Scientist: A phenylalanine on a helix of HypA, a bacterial hydrogenase maturation factor, sits at the center of this site, surrounded by side chains from an 85-residue minibinder.

The target sequence is MHEGSIARNIIDYVQKVAEENHINTVKKIVVKLGKLHAVVPDALLFFFDIMKKEEKIVEDAVLHLEEEEIVVRCKKCRNEFSVDDRYFVCPACGSPDTEIIKGGDILIVSVEGE

The starting binder is QLNSANMTAAEKKRAMARLIYLLLQMHRDPGNRERYKPQIRKVYVALMNTPSEEAFETHLRNFDAVMRSFEDAEEAEEYLRALLQ

This is the structural model for those sequences.
């Protein structure tokens, strides 16, 4: 399950950050969720809410998800544009030869606590 | 009655297992969904330290999303039960 593995990775990373920064209780975690991964936010939140109860440092943390739009760059004409799906061509020149420059990552943006 | 403020690690693990068990029972018996919700709510509220009714309904919708993401209900059940090991 993709979302279950992501939730575990978030918890593991946040625990490491909390230990390194002497945070005893994590209150808030912000994750930037690139849309290219096709993660179902509701499923991720379900797994996070269950798994966090196993670890005292994060058991009360709230996970906030910020979705990031997919931005591509045309390799032919260098135009940059946002897309809503996986099938795209450059709106300027019609080329399908593109590269992803945003929306391809899942990133922990902040860990807050006391 | 569960006391969320003072649950031991073992009590939390049993409550989490009970929550997953009840959610799966509800999923297997959709004609009786409303019968299961009070039992699920009680365990959820104890674990989550008195969340709102909206938070509880969101939790149920999130669970439904998990179950829809699996092609096979038995696969989903095995995965969810394994979470707590």
């Amino acid at each position: 399950m993709h979302e279950g593995s992501i939730a575990r990775n978030i918890i593991d990373y946040v625990q490491k950050v909390a230990e390194e920064n002497h945070i005893n209780t994590v209150k808030k975690i912000v994750v930037k969720l690139g849309k290219l991964h096709a993660v179902v936010p509701d499923a991720l939140l379900f797994f996070f809410d269950i798994m966090k109860k196993e670890e005292k440092i994060v058991e009360d943390a709230v996970l906030h998800l910020e979705e990031e739009e997919i931005v591509v760059r045309c390799k032919k004409c260098r135009n940059e544009f946002s897309v809503d799906d996986r099938y795209f061509v450059c709106p300027a020149c019609g080329s399908p030869d593109t590269e992803i420059i945003k929306g391809g990552d899942i990133l922990i943006v902040s860990v807050e606590g006391e | 009655q569960l006391n969320s403020a003072n649950m031991t690690a073992a009590e939390k693990k049993r409550a989490m297992a009970r929550l997953i068990y009840l959610l799966l029972q509800m999923h297997r018996d959709p004609g009786n969904r409303e019968r299961y919700k009070p039992q699920i709510r009680k365990v959820y509220v104890a674990l989550m330290n008195t969340p709102s009714e909206e938070a509880f309904e969101t939790h149920l919708r999130n669970f439904d999303a998990v179950m829809r993401s699996f092609e096979d209900a038995e696969e989903a059940e095995e995965y969810l039960r394994a979470l707590l090991q």

How does the binder meet that ring?

Colleague: The ring is target F46, and binder L23, H59, N62, F63 and V66 gather around it. Every structure and outcome here is a computed prediction, with no laboratory measurement behind it. Substitutions are always in the binder, and each variant is compared with the baseline, the best design so far.

Scientist: Take L19I/V66L/L83Y. L19 grazes target I50, V66 rests on target A43, F46 and F47, and L83 lies against F47.

Colleague: That variant is predicted to bind more weakly, and it has no reliable pose. Larger side chains at 66 and 83 may crowd target F47, but the three effects cannot be separated.

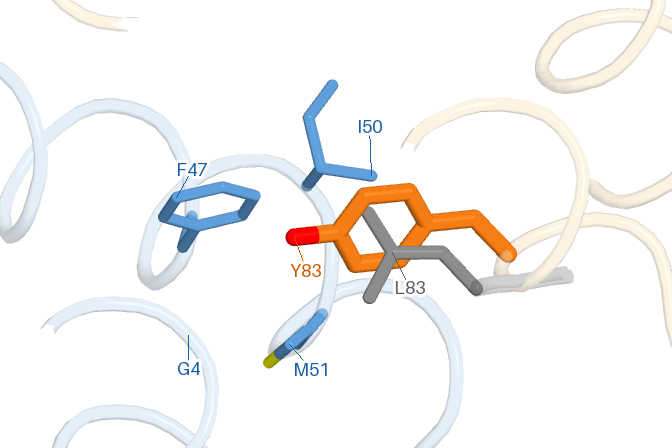
L83Y laid onto the earlier pose near target G4, F47, I50 and M51, with the old side chain gray, the new one orange and target residues blue. The close-ups each come from a single predicted structure, whose polar contacts are dashed; the discussion ignores those that don't recur across predictions.

Scientist: What about R14E/V66A/D72S? Of those, only V66 has steady target contacts.

Colleague: A large predicted gain, and it becomes the baseline. A66 keeps valine's partners, and binder A65 now reaches target D42 and A43. Binder F70 and Y79 trade target M1 for H2, while binder K12 nears the like charge of target K56. Alanine may let helix 3 sit closer, though the other substitutions could contribute.

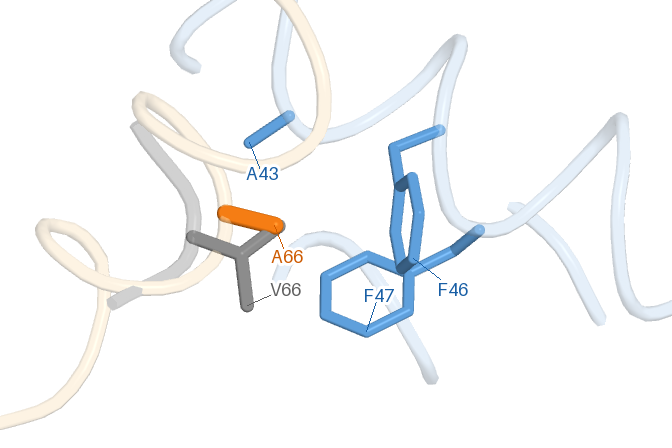
V66A beside target A43, F46 and F47.

Scientist: And F70W? That loop phenylalanine touches target H2 and F47.

Colleague: It is computed to be unfavorable. Tryptophan keeps those partners, but binder S69 and Y79 lose target H2, and binder A65 loses target A43. The bigger ring probably displaces its neighbors.

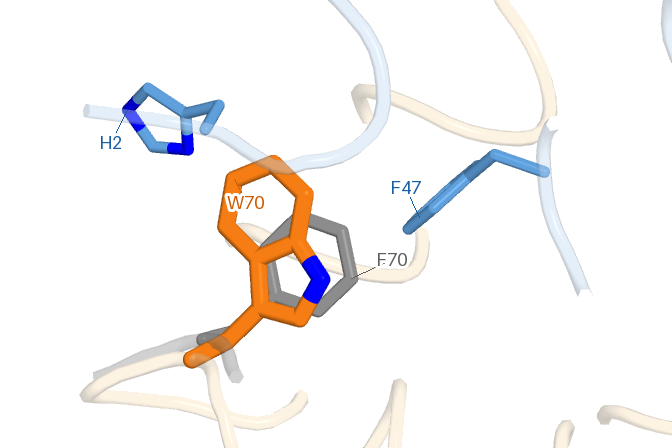
F70W with target H2 and F47.

Scientist: Consider M48Q/Y79F/L80R. M48 lies along target D49 and K53, Y79 meets target H2 and F47, and L80 skims target F46 and F47.

Colleague: The predicted loss is large, with no dependable placement of the binder. Arginine's charge could be costly beside the aromatic patch, although it is not tested alone.

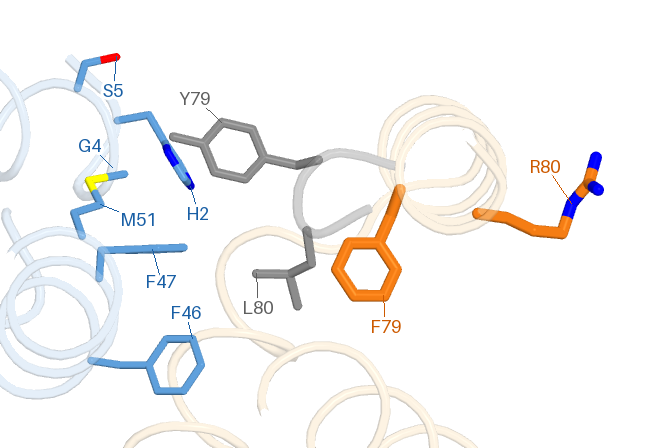
Y79F and L80R on the earlier pose, near target H2, F46, F47 and M51.

Scientist: What does Y79L do, replacing the helix 4 ring against target H2 and F47?

Colleague: It is predicted to be harmful. Leucine touches target M1 instead, binder F70 also moves from H2 to M1, and binder S69 loses its hydrogen bond to H2. Leucine seems too short to cover F47 as tyrosine does.

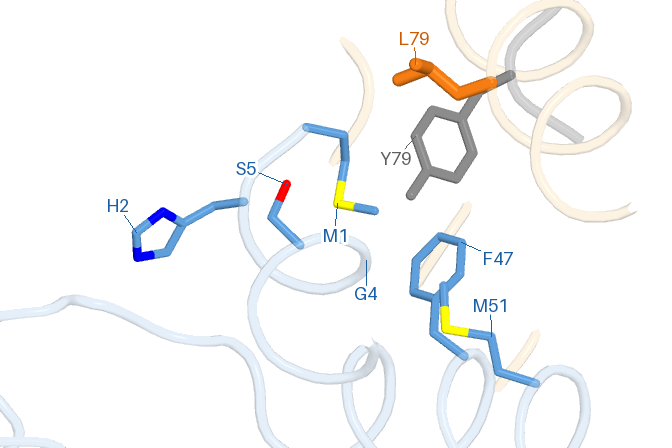
Y79L near target M1, H2 and F47.

Scientist: How about L47H/F70W/L80M? Binder L47 leans on target K53 and makes a backbone hydrogen bond to it. F70 touches target H2 and F47, and L80 brushes the two target phenylalanines.

Colleague: This one is predicted to bind much more weakly, and no convincing pose emerges. F70W is already unfavorable alone, and the others may add to the damage.

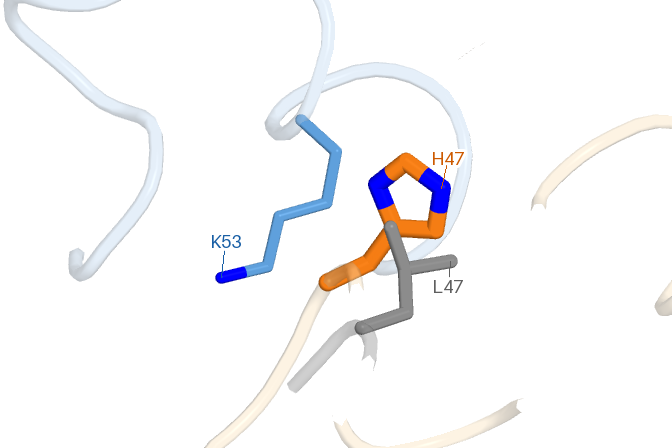
L47H on the earlier pose beside target K53.

Scientist: Then L47D/A65M/L80F? L47 holds target K53, A65 sits against target D42 and A43, and L80 has only its light contact.

Colleague: A large predicted loss. D47 still touches target K53, but without the backbone hydrogen bond or a salt bridge. M65 meets target V40 and D42, F80 settles on target F46 and F47, and the contacts with target H2 disappear. Aspartate is a poor helix former and might disturb the end of helix 2.

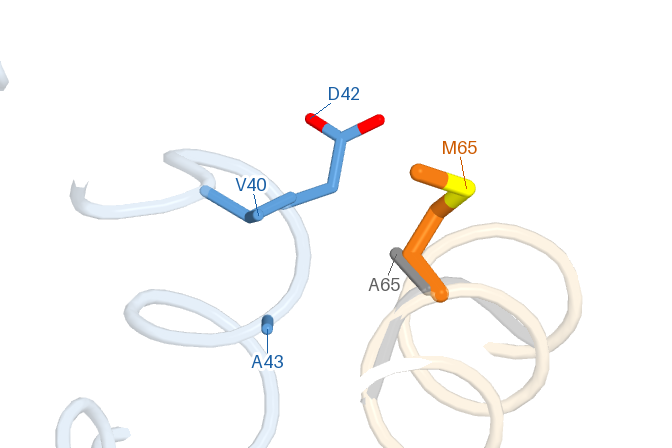
A65M with target V40, D42 and A43.

Scientist: N62L/F63T/A66L all fall in helix 3. All three original residues touch target F46, with N62 also on target D42, and A66 on target A43 and F47.

Colleague: Together they are computed to be strongly unfavorable, leaving the pose uncertain. Removing a ring while enlarging position 66 plausibly spoils the cradle around target F46.

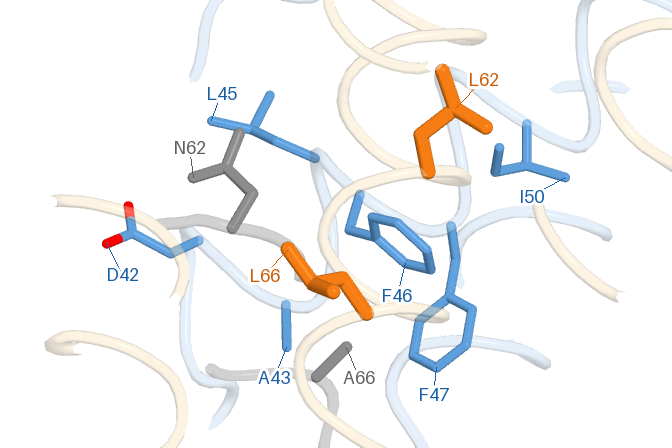
N62L and A66L on the earlier pose, near target D42, A43, F46 and F47.

Scientist: What happens with M48E, where the loop methionine rests on target D49 and K53?

Colleague: It is predicted to bind more tightly and is the new baseline. Glutamate forms a salt bridge with target K53. That pairing of opposite charges is the likely reason.

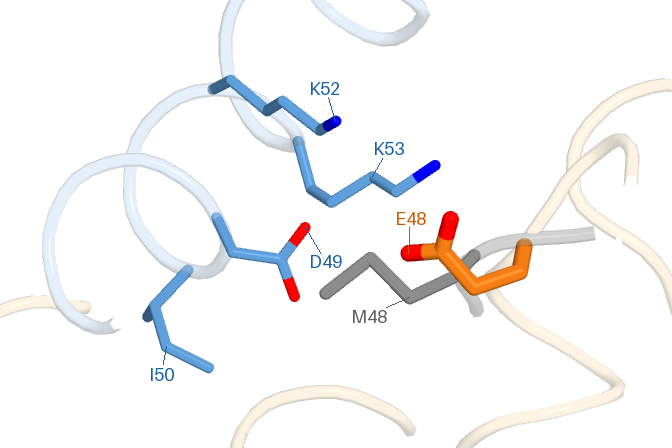
M48E near target D49, I50, K52 and K53.

Scientist: And L47E/A65N/L83I? L47 has its backbone bond to target K53, A65 touches target D42 and A43, and L83 now lies on target M51.

Colleague: Predicted binding falls sharply, and no pose is trustworthy. Another acid near target K53 does not rescue the combination, but the culprit is unclear.

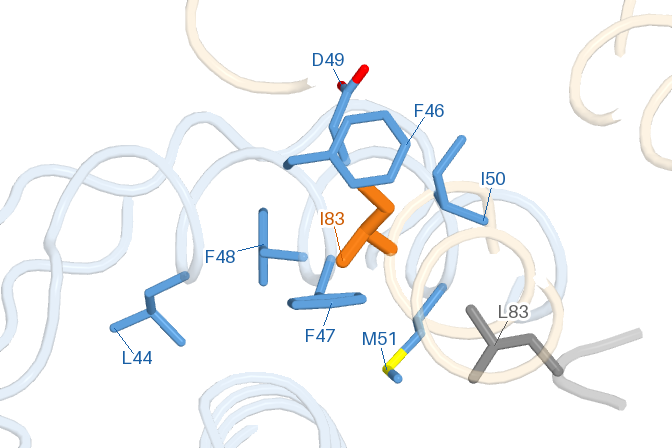
L83I on the earlier pose, near target F47, I50 and M51.

Scientist: Take M16L/E48M/H59F. M16 in helix 1 contacts target I50 and K53, E48 makes the salt bridge, and H59 in helix 3 touches target F46.

Colleague: That is a predicted gain, so all three carry forward. L16 keeps its partners, M48 merely rests on target K53, and F59 spans target F46, D49 and I50. Binder K12 leaves target K56, F70 and Y79 regain target M1, and A65 loses target A43. Wider nonpolar coverage from F59 may outweigh the lost salt bridge, though nothing isolates it.

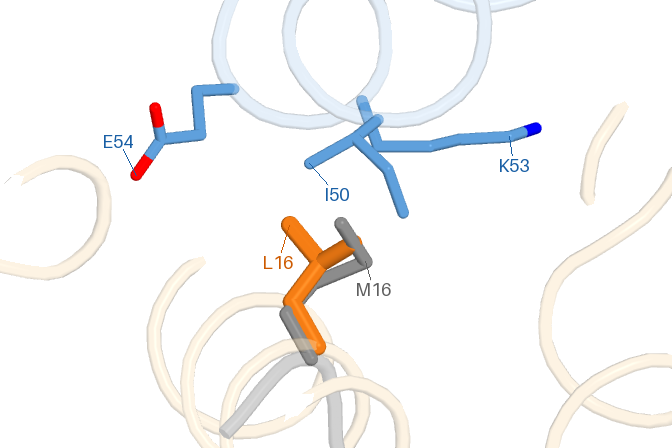
M16L beside target I50, K53 and E54.

Scientist: What of K42E/M48Y/A76G? Binder K42 and A76 have no lasting target contact, and M48 lies on target K53.

Colleague: It is predicted to be harmless but no better, so the baseline stays. Y48 touches target D49, K52 and K53 and hydrogen-bonds to the D49 backbone, while binder L80 settles onto target F46. Those contacts may add little, or the other substitutions may offset them.

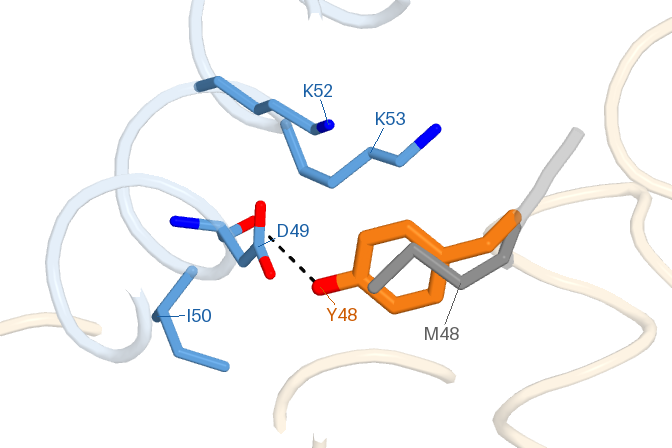
M48Y with target D49, I50, K52 and K53.

Scientist: Consider L47Q/A66Q/L80M. L47 bonds to target K53, A66 nestles against target A43, F46 and F47, and L80 grazes those rings.

Colleague: It is computed to be very unfavorable, and the binder docks differently. Q47 meets target F47 and the backbone of target G4, Q66 only brushes target D49 and K53, and M80 touches target F46. A long polar side chain may not fit alanine's snug position.

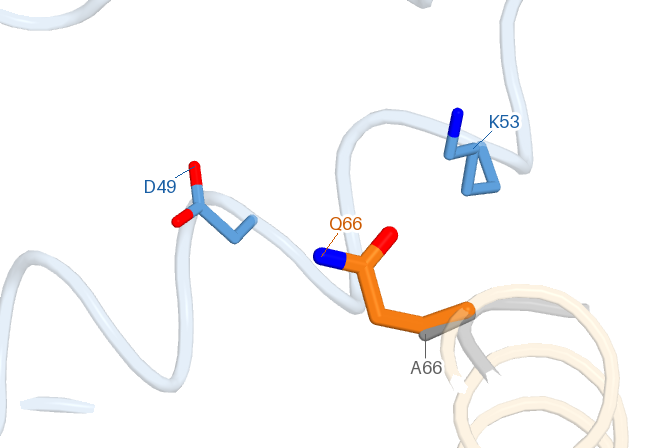
A66Q with the old binder laid onto the new pose, near target D49 and K53.

Scientist: And L80F alone, given leucine's faint contact with target F46 and F47?

Colleague: Predicted binding is about unchanged, and leucine stays. F80 lies against both rings and target I50, while binder K12 again nears target K56. The extra contact brings no clear benefit, but it suggests that the loss with L47D/A65M/L80F comes from the other two substitutions.

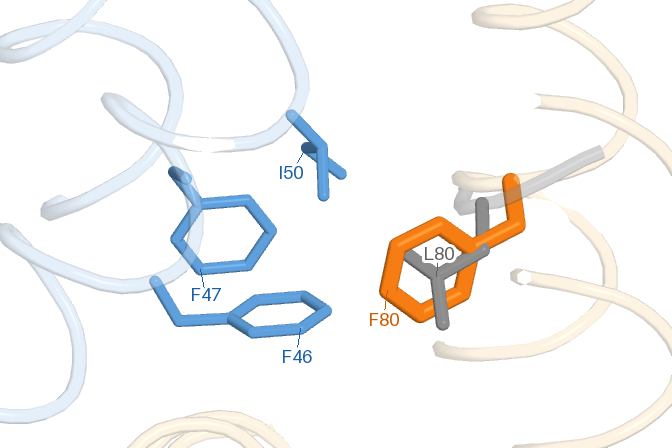
L80F against target F46, F47 and I50.

Scientist: What about N49F? This binder loop asparagine only just reaches target D60.

Colleague: The predicted loss is large, and the pose changes. F49 lies against target H2 and makes a backbone hydrogen bond to it. The old contact hardly explains this; perhaps asparagine supports the loop's shape, or an exposed ring favors another docking.

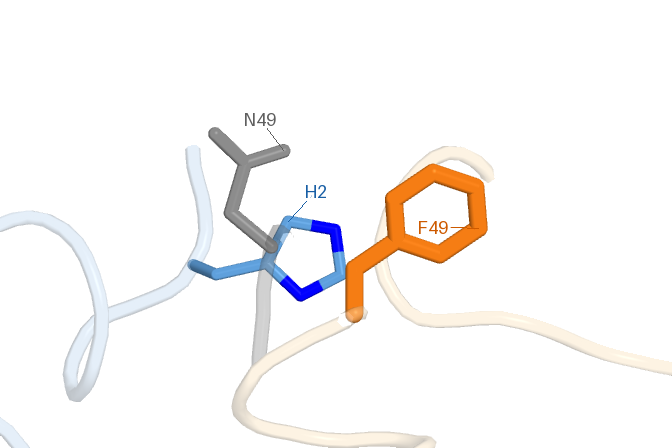
N49F with the old binder laid onto the new pose, beside target H2.

Scientist: How does L2V/L19Y/N62L fare? Binder L2 has no regular target partner, L19 skims target I50, and N62 touches target D42 and F46.

Colleague: It is predicted to be very harmful, with no settled pose. Tyrosine may crowd position 19, and leucine may suit the acidic target D42 less than asparagine does. Neither is tested separately.

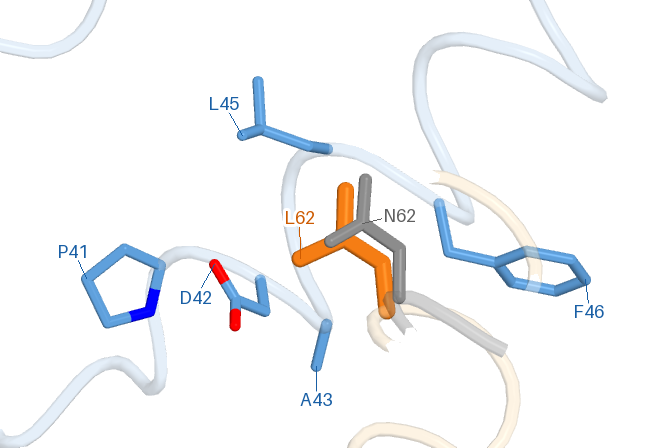
N62L on the earlier pose, near target D42, A43 and F46.

Scientist: And L47Q/N49Y/Y79L? L47 bonds to target K53, N49 brushes target D60, and Y79 covers target M1 and F47.

Colleague: Much weaker binding is predicted, again without a reliable pose. That fits the separate losses from Y79L and from a ring at binder position 49.

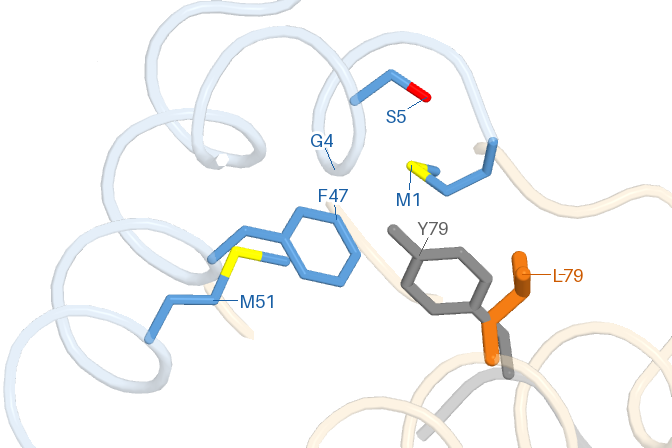
Y79L on the earlier pose, near target M1, F47 and M51.

Scientist: Which design comes out best overall?

Colleague: The one carrying R14E/M16L/H59F/V66A/D72S, with position 48 back at methionine. It has a confidently modelled interface and is predicted to bind far more tightly than the start.

Its sequence is QLNSANMTAAEKKEALARLIYLLLQMHRDPGNRERYKPQIRKVYVALMNTPSEEAFETFLRNFDAAMRSFESAEEAEEYLRALLQ

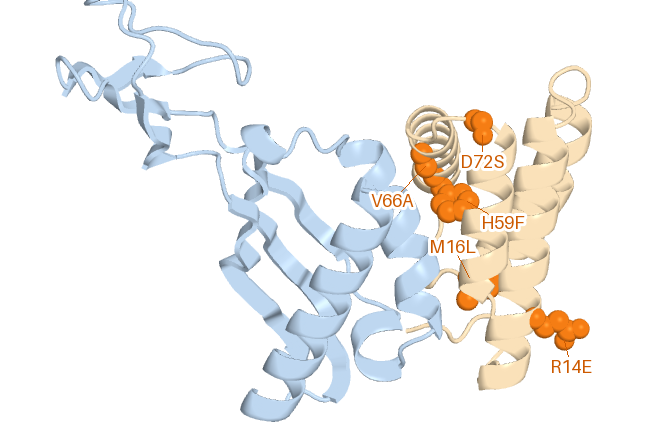
The final complex, with the target pale blue, the binder pale orange and side chains that differ from the start as orange spheres.

Scientist: So what does this target want from a binder?

Colleague: The predictions favor mostly nonpolar cover for target F46, F47 and I50. Binder L23, F59 and F63 surround F46, with L16 on I50 and polar N62 beside target D42. Small alanines at binder 65 and 66 appear to suit the close approach, although that evidence comes from combined substitutions. Binder F70 and Y79 cover target M1 and F47, and L83 rests on target M51.

At the charged edge, binder K12 pairs with target E59, and binder L47 holds target K53 through a backbone hydrogen bond. Binder position 48 is more flexible: glutamate is predicted to help on its own, and methionine and tyrosine also appear in designs that fare well. Position 80 accepts leucine or phenylalanine.

The predictions argue against tryptophan at binder 70, leucine at 79 and a ring at 49. Less certainly, they disfavor bulk at 65 or 66 and polar replacements for L47. Extra contacts alone do not ensure a predicted gain.